Mutating a minibinder against a cobalamin biosynthesis protein

The target is a cobalamin biosynthesis protein from unclassified Spirulinaceae.

Target sequence: MPSLSAVLWVGIGSQRGVAMSTLAASVQQCLQQHHLPIAVIAGLATLTSKANEPALLALSQAYGWPLLSFTAAELREIATPNPSVTVAGYTGTPSVAEAAALRAARRADPSSQLLIPKQIYRQPRSPYAVTLAIASTQRHAAGAEPSQA

Starting binder sequence: NEEEEVKELIRKIKEALKQVKGRSPRLEKILRRALKRVKKNPGDPEMVKIIRKKIEDLAEYVRKEEEQ

The predicted pose of the binder on its target:
Amino acid sequence: MPSLSAVLWVGIGSQRGVAMSTLAASVQQCLQQHHLPIAVIAGLATLTSKANEPALLALSQAYGWPLLSFTAAELREIATPNPSVTVAGYTGTPSVAEAAALRAARRADPSSQLLIPKQIYRQPRSPYAVTLAIASTQRHAAGAEPSQA
Amino acid sequence: NEEEEVKELIRKIKEALKQVKGRSPRLEKILRRALKRVKKNPGDPEMVKIIRKKIEDLAEYVRKEEEQ
């Protein structure tokens, strides 16, 4: 039996002026690529300074997804995946989308983990990149063994 | 017609609730919120379309997981 106990929180960001349809398409693309059902999304999470973006509010209303926001200070309290460091000196920065998703999910379930690290989506006819990350609450794997050791 | 589509969607949400009751309190909360939205605004075709898609995707996801 698949686990039906886990729900997903989507950390999301984009530039000002993005269309709601661009955000929705990017969320749908992310779910499709990772074989995740839209029905298990519990809500959206973002940075407080971006929470008044009309497209995010419209997405929240259209899909019935609560929109949670967190300050930069609150997001810095969350452990994020270590940035990768390459031979060429590239340094990944901590992702706001990842921290927001984790903090939102951990409000309900402190054991929540990042499921999908930062993804960047671009839609046809839109100049706006959409940044997404997904955190999952605790898993319950019916028909599969829990972690052993 | 539109009324019949909404009644069928409500039935599908209630069936999904039966499948998750006692197994997923968090998914149950999401489904109960969807049911409440449909009942409150049954004449909103865009919301009905979105919720129908959500329920159809959940059913497909469950079928695929059970086949593995």

All structures and mutation effects described here come from computer predictions rather than measurements.

Trial 1 made R23E/E66K in the starting binder, which served as the reference, the best design so far. Loop residue R23 grazed target L4 and S5, while E66 in helix 3 had no steady contact. The modelled interaction weakened, and no reliable binding pose emerged. Both mutations reversed a charge, but such sparse contacts do not explain the loss.

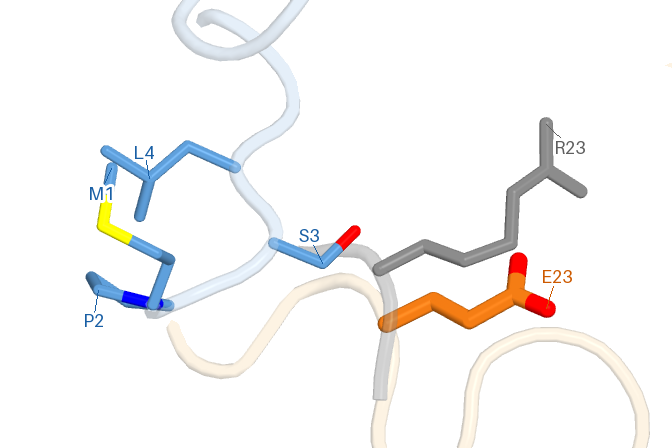
R23E near target M1, P2, S3 and L4, with the old side chain gray, the new one orange and target residues blue. Dashes in these pictures mark polar contacts in a single prediction; the text counts only contacts that most of the models share.

Trial 2 tested R26N/R37F in helix 2. R26 packed against target V7, D109 and T137 and formed a salt bridge with D109. R37 hydrogen-bonded to the backbone of target Q61 and A62 and lay against G64. The modelled interaction became much weaker, leaving the pose uncertain. Asparagine is short and uncharged, and phenylalanine's ring cannot make those hydrogen bonds, so either could have been responsible.

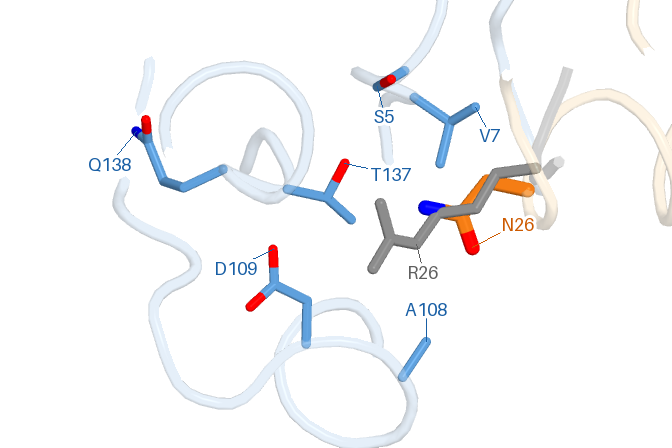
R26N near target V7, D109 and T137.

Trial 3 combined R37H/E65A, replacing the arginine that bonded to the target's Q61 and A62 backbone and a helix 3 glutamate that brushed target P2. The modelled interaction grew much stronger, and this variant became the reference. H37 kept the Q61 backbone bond and packed against Q61 and G64, while A65 settled against target L4. Elsewhere, binder N41 gained a hydrogen bond to target Q61, binder M47 met target A62, and binder Y61 reached target P2. Histidine may offer a more compact hydrogen-bond donor, and alanine a better neighbour for leucine, though their contributions could not be separated.

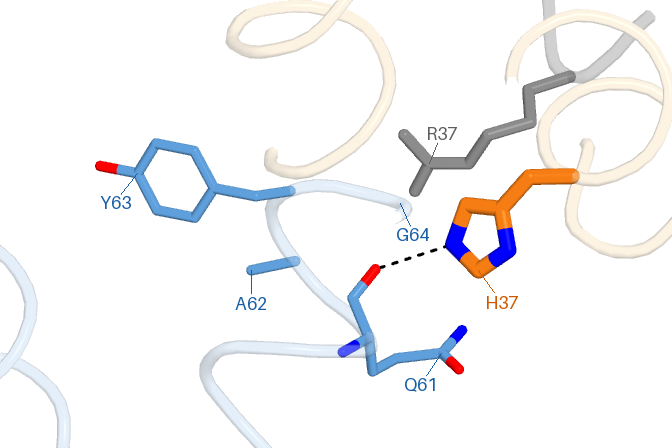
R37H near target Q61, A62, Y63 and G64.

Trial 4 introduced H37F/K54L. H37 bonded to the backbone of target Q61, and K54, in helix 3, to that of target Y63. The modelled interaction fell off sharply, with no dependable pose. Neither new side chain can donate a hydrogen bond, which probably matters beside exposed backbone carbonyls.

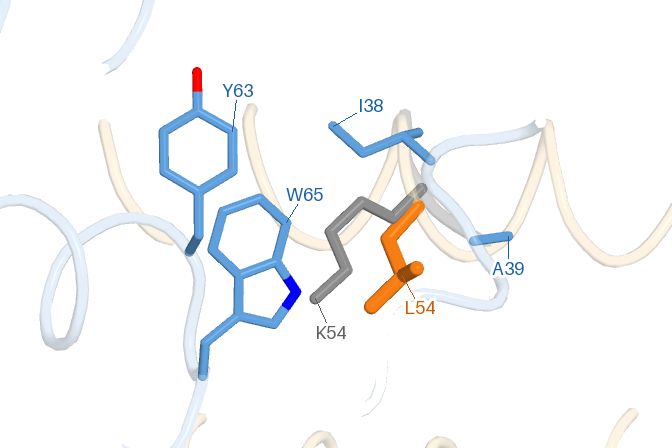
K54L near target I38, A39, Y63 and W65, with the variant overlaid on the earlier design's pose.

Trial 5 made I50K/A65S in helix 3, where I50 packed against target A62 and Y63, and A65 against target L4. The result was a far weaker modelled interaction and an unresolved pose. Both mutations put polar groups at nonpolar contacts, where shedding water may have cost more than it returned.

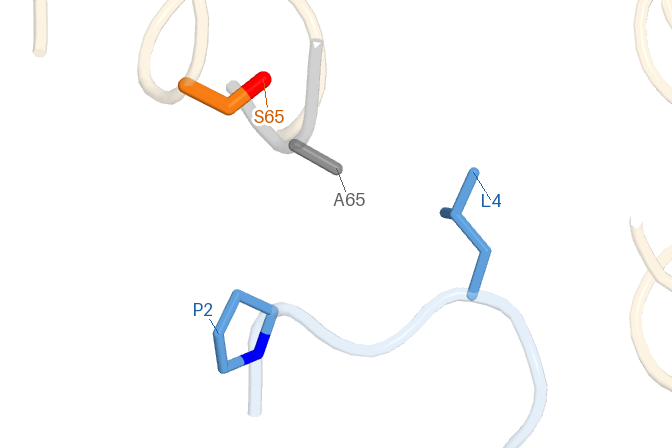
A65S near target P2 and L4, with the variant overlaid on the earlier design's pose.

Trial 6 tried R26E/R33K in helix 2. Besides its packing and its salt bridge to target D109, R26 now bonded to the backbone of target S5. R33 rested on target P66. The modelled interaction weakened greatly, and the binder could not be placed with confidence. Glutamate might be repelled by D109, although the shorter lysine at 33 could also have contributed.

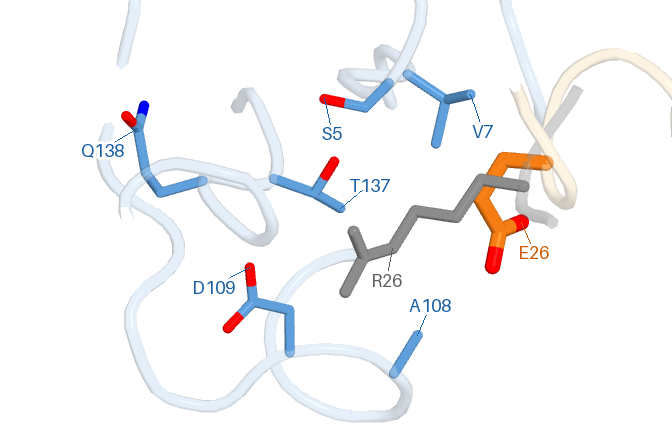
R26E near target S5, V7, D109 and T137.

Trial 7 paired R26L/L58M. R26 touched target S5, V7, D109 and T137, and L58, in helix 3, packed against target A39. The modelled interaction strengthened, so both mutations joined R37H/E65A in the reference. L26 gave up the salt bridge and hydrogen bond but still packed against V7 and T137, and M58 stayed on A39. The salt bridge was therefore dispensable in this combination. Nonpolar packing may be what position 26 mainly supplies, though methionine's flexibility could also account for the gain.

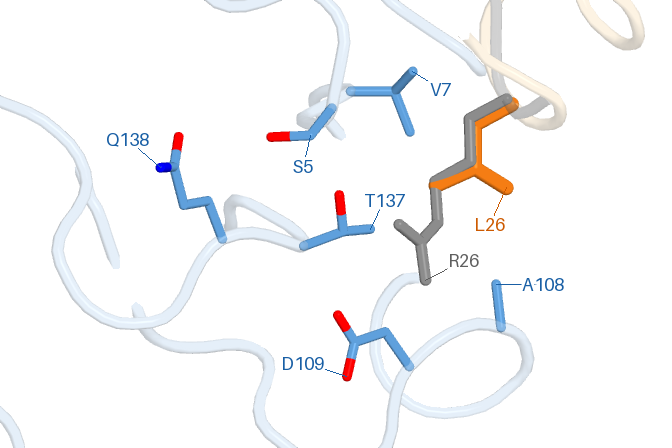
R26L near target S5, V7, D109 and T137.

Trial 8 made K54L/D57Q in helix 3. K54 bonded to the backbone of target Y63, and D57 lay against target I38. The modelled interaction was much weaker, with no convincing pose. As in trial 4, losing the lysine's hydrogen bond was a plausible cause, but D57Q was not tested separately.

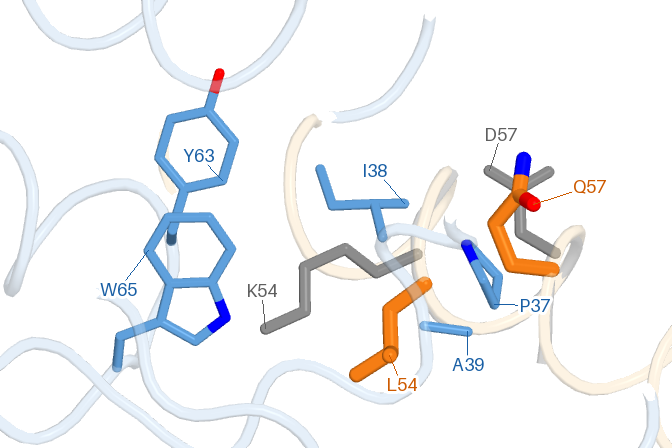
K54L and D57Q near target I38, A39 and Y63, with the variant overlaid on the earlier design's pose.

Trial 9 tested M47K/K54L, changing the helix 3 methionine on target A62 and the lysine bonded to target Y63. The modelled interaction dropped steeply. K47 packed against target Q61 and A62, L54 packed against target I38, and binder R33 gained a bond to the backbone of target A42. These contacts apparently could not offset losing the Y63 bond, adding a charge beside A62, or both.

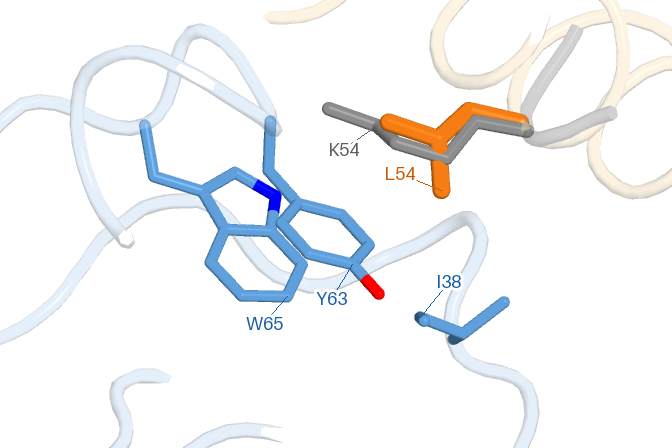
K54L near target I38, Y63 and W65.

Trial 10 introduced A34K/E66L, in helices 2 and 3, where neither original residue touched the target consistently. A much weaker modelled interaction followed, without a trustworthy pose. The contacts offer no explanation, though a long lysine at 34 might crowd the nearby target loop.

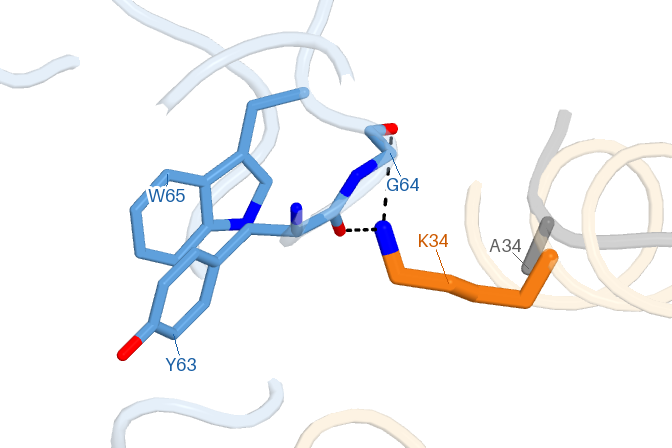
A34K near target Y63, G64 and W65.

Trial 11 combined K12E/M47K. K12, in helix 1, made no steady target contact, whereas M47 packed against target A62. The modelled interaction weakened markedly and the pose became uncertain. Sharing M47K with trial 9 suggested that a charge suits this nonpolar contact poorly, although K12E may have had its own effect.

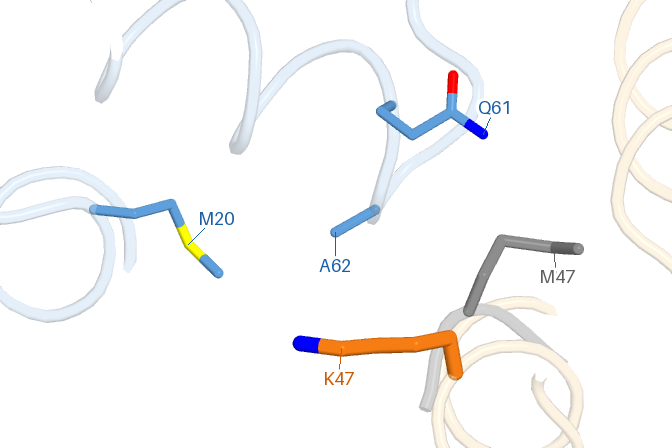
M47K near target M20, Q61 and A62, with the variant overlaid on the earlier design's pose.

Trial 12 made A34K/V48I, in helices 2 and 3, at positions lacking steady target contacts. The modelled interaction became far weaker, and no clear pose was found. Since V48I adds only a carbon, suspicion fell on A34K, shared with trial 10. The contacts could not show whether it disturbed the interface or the binder's own fold.

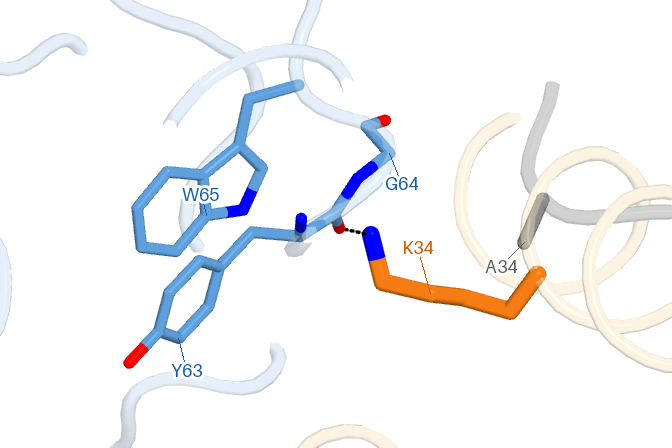
A34K near target Y63, G64 and W65.

Trial 13 tried N1S/M47K. N1, at the binder's tip, had no consistent contact, and M47 lay on target A62. Again the modelled interaction was far weaker and the pose unreliable. With so mild a partner mutation, this was the clearest hint that lysine is a poor substitute for methionine's nonpolar packing at 47.

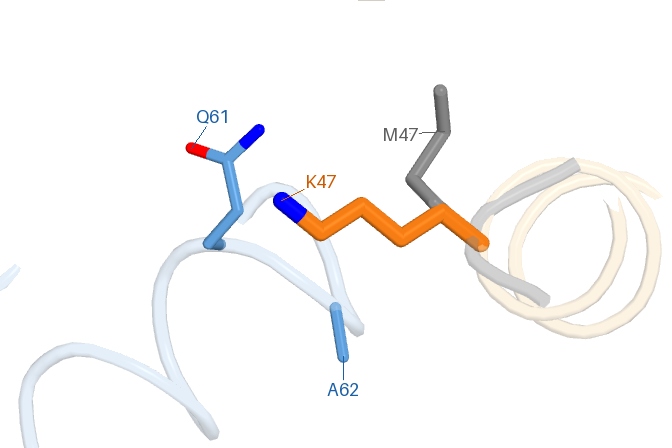
M47K near target Q61 and A62, with the variant overlaid on the earlier design's pose.

Trial 14 tested I30V/Y61V. I30, in helix 2, packed against target V7, V40 and A42. Binder Y61, in helix 3, bonded to the backbone of target M1 and S3 and packed against M1 through L4, P37 and V40. The modelled interaction lost much of its strength, leaving no firm pose. Both replacements were smaller and probably left gaps, and valine also lacks tyrosine's hydroxyl.

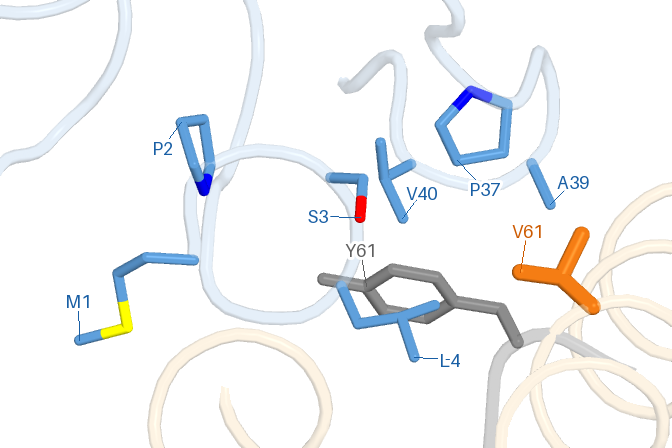
Y61V near target M1, P2, S3, L4, P37 and V40.

Trial 15 paired L26I/V62F. L26 packed against target V7 and T137, while binder V62, in helix 3, only skimmed target L4. The modelled interaction weakened substantially, and the pose was doubtful. Both sites stayed nonpolar, so shape may have been the problem: isoleucine branches closer to the backbone than leucine, and phenylalanine needs far more room than valine.

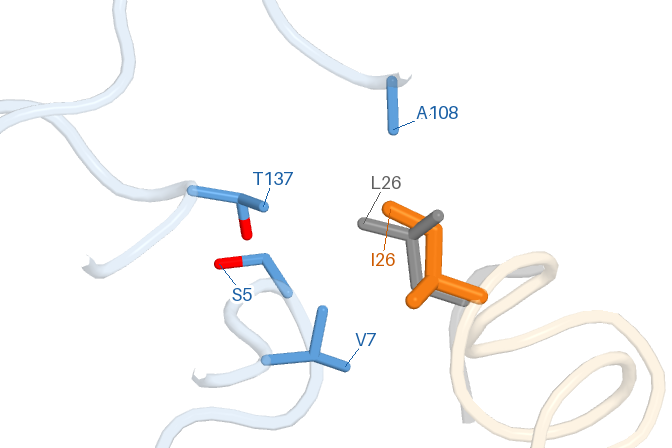
L26I near target S5, V7, A108 and T137, with the variant overlaid on the earlier design's pose.

Trial 16 made D57L/Y61L. D57 touched target I38, and binder Y61 spanned the target's N-terminal residues, P37 and V40. The outcome was a much weaker modelled interaction with no secure pose. Together with trial 14, this suggested that an aliphatic side chain cannot replace tyrosine's broad ring and hydroxyl, although D57L may have shared the blame.

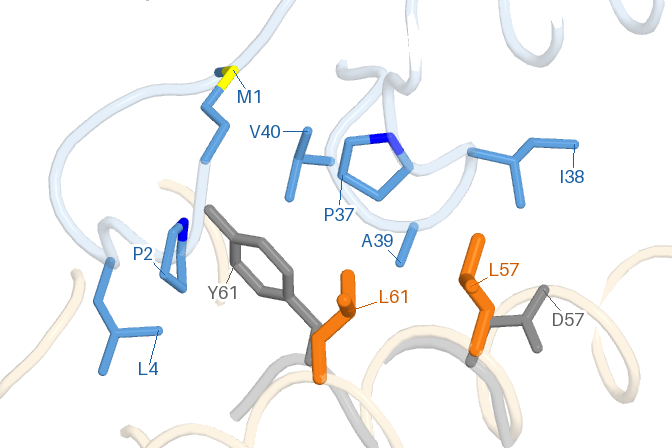
Y61L and D57L near target M1, P2, L4, P37, I38 and V40, with the variant overlaid on the earlier design's pose.

The best design was that of trial 7, carrying R26L/R37H/L58M/E65A. Its modelled interaction was much stronger than the starting binder's, and its interface was predicted with confidence.

Final binder sequence: NEEEEVKELIRKIKEALKQVKGRSPLLEKILRRALKHVKKNPGDPEMVKIIRKKIEDMAEYVRKAEEQ

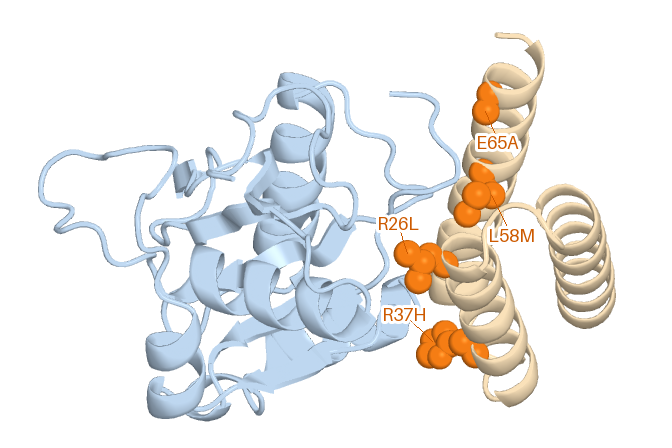
The whole final complex, with the target pale blue, the binder pale orange and side chains that differ from the start as orange spheres.

For this target, the predictions favor nonpolar side chains on binder helices 2 and 3. Binder L26, L27 and I30 covered the patch around target V7 and V40, M58 met target A39, and A65 met target L4. Binder M47, I50 and I51 covered target A62 and Y63. They also favor side chains that can hydrogen-bond to exposed target backbone: histidine at binder position 37 for Q61, lysine at 54 for Y63, and tyrosine at 61, whose ring also packed broadly, for M1 and S3.

The predictions argue against phenylalanine at binder position 37, leucine at 54, aliphatic residues at 61, and lysine at 34 or 47. More tentatively, they discourage short polar or acidic residues at 26, polar ones at 50 and 65, and extra bulk at 62. Because every mutation was tested with a partner, these preferences remain inferences, best supported where a change recurred with different partners.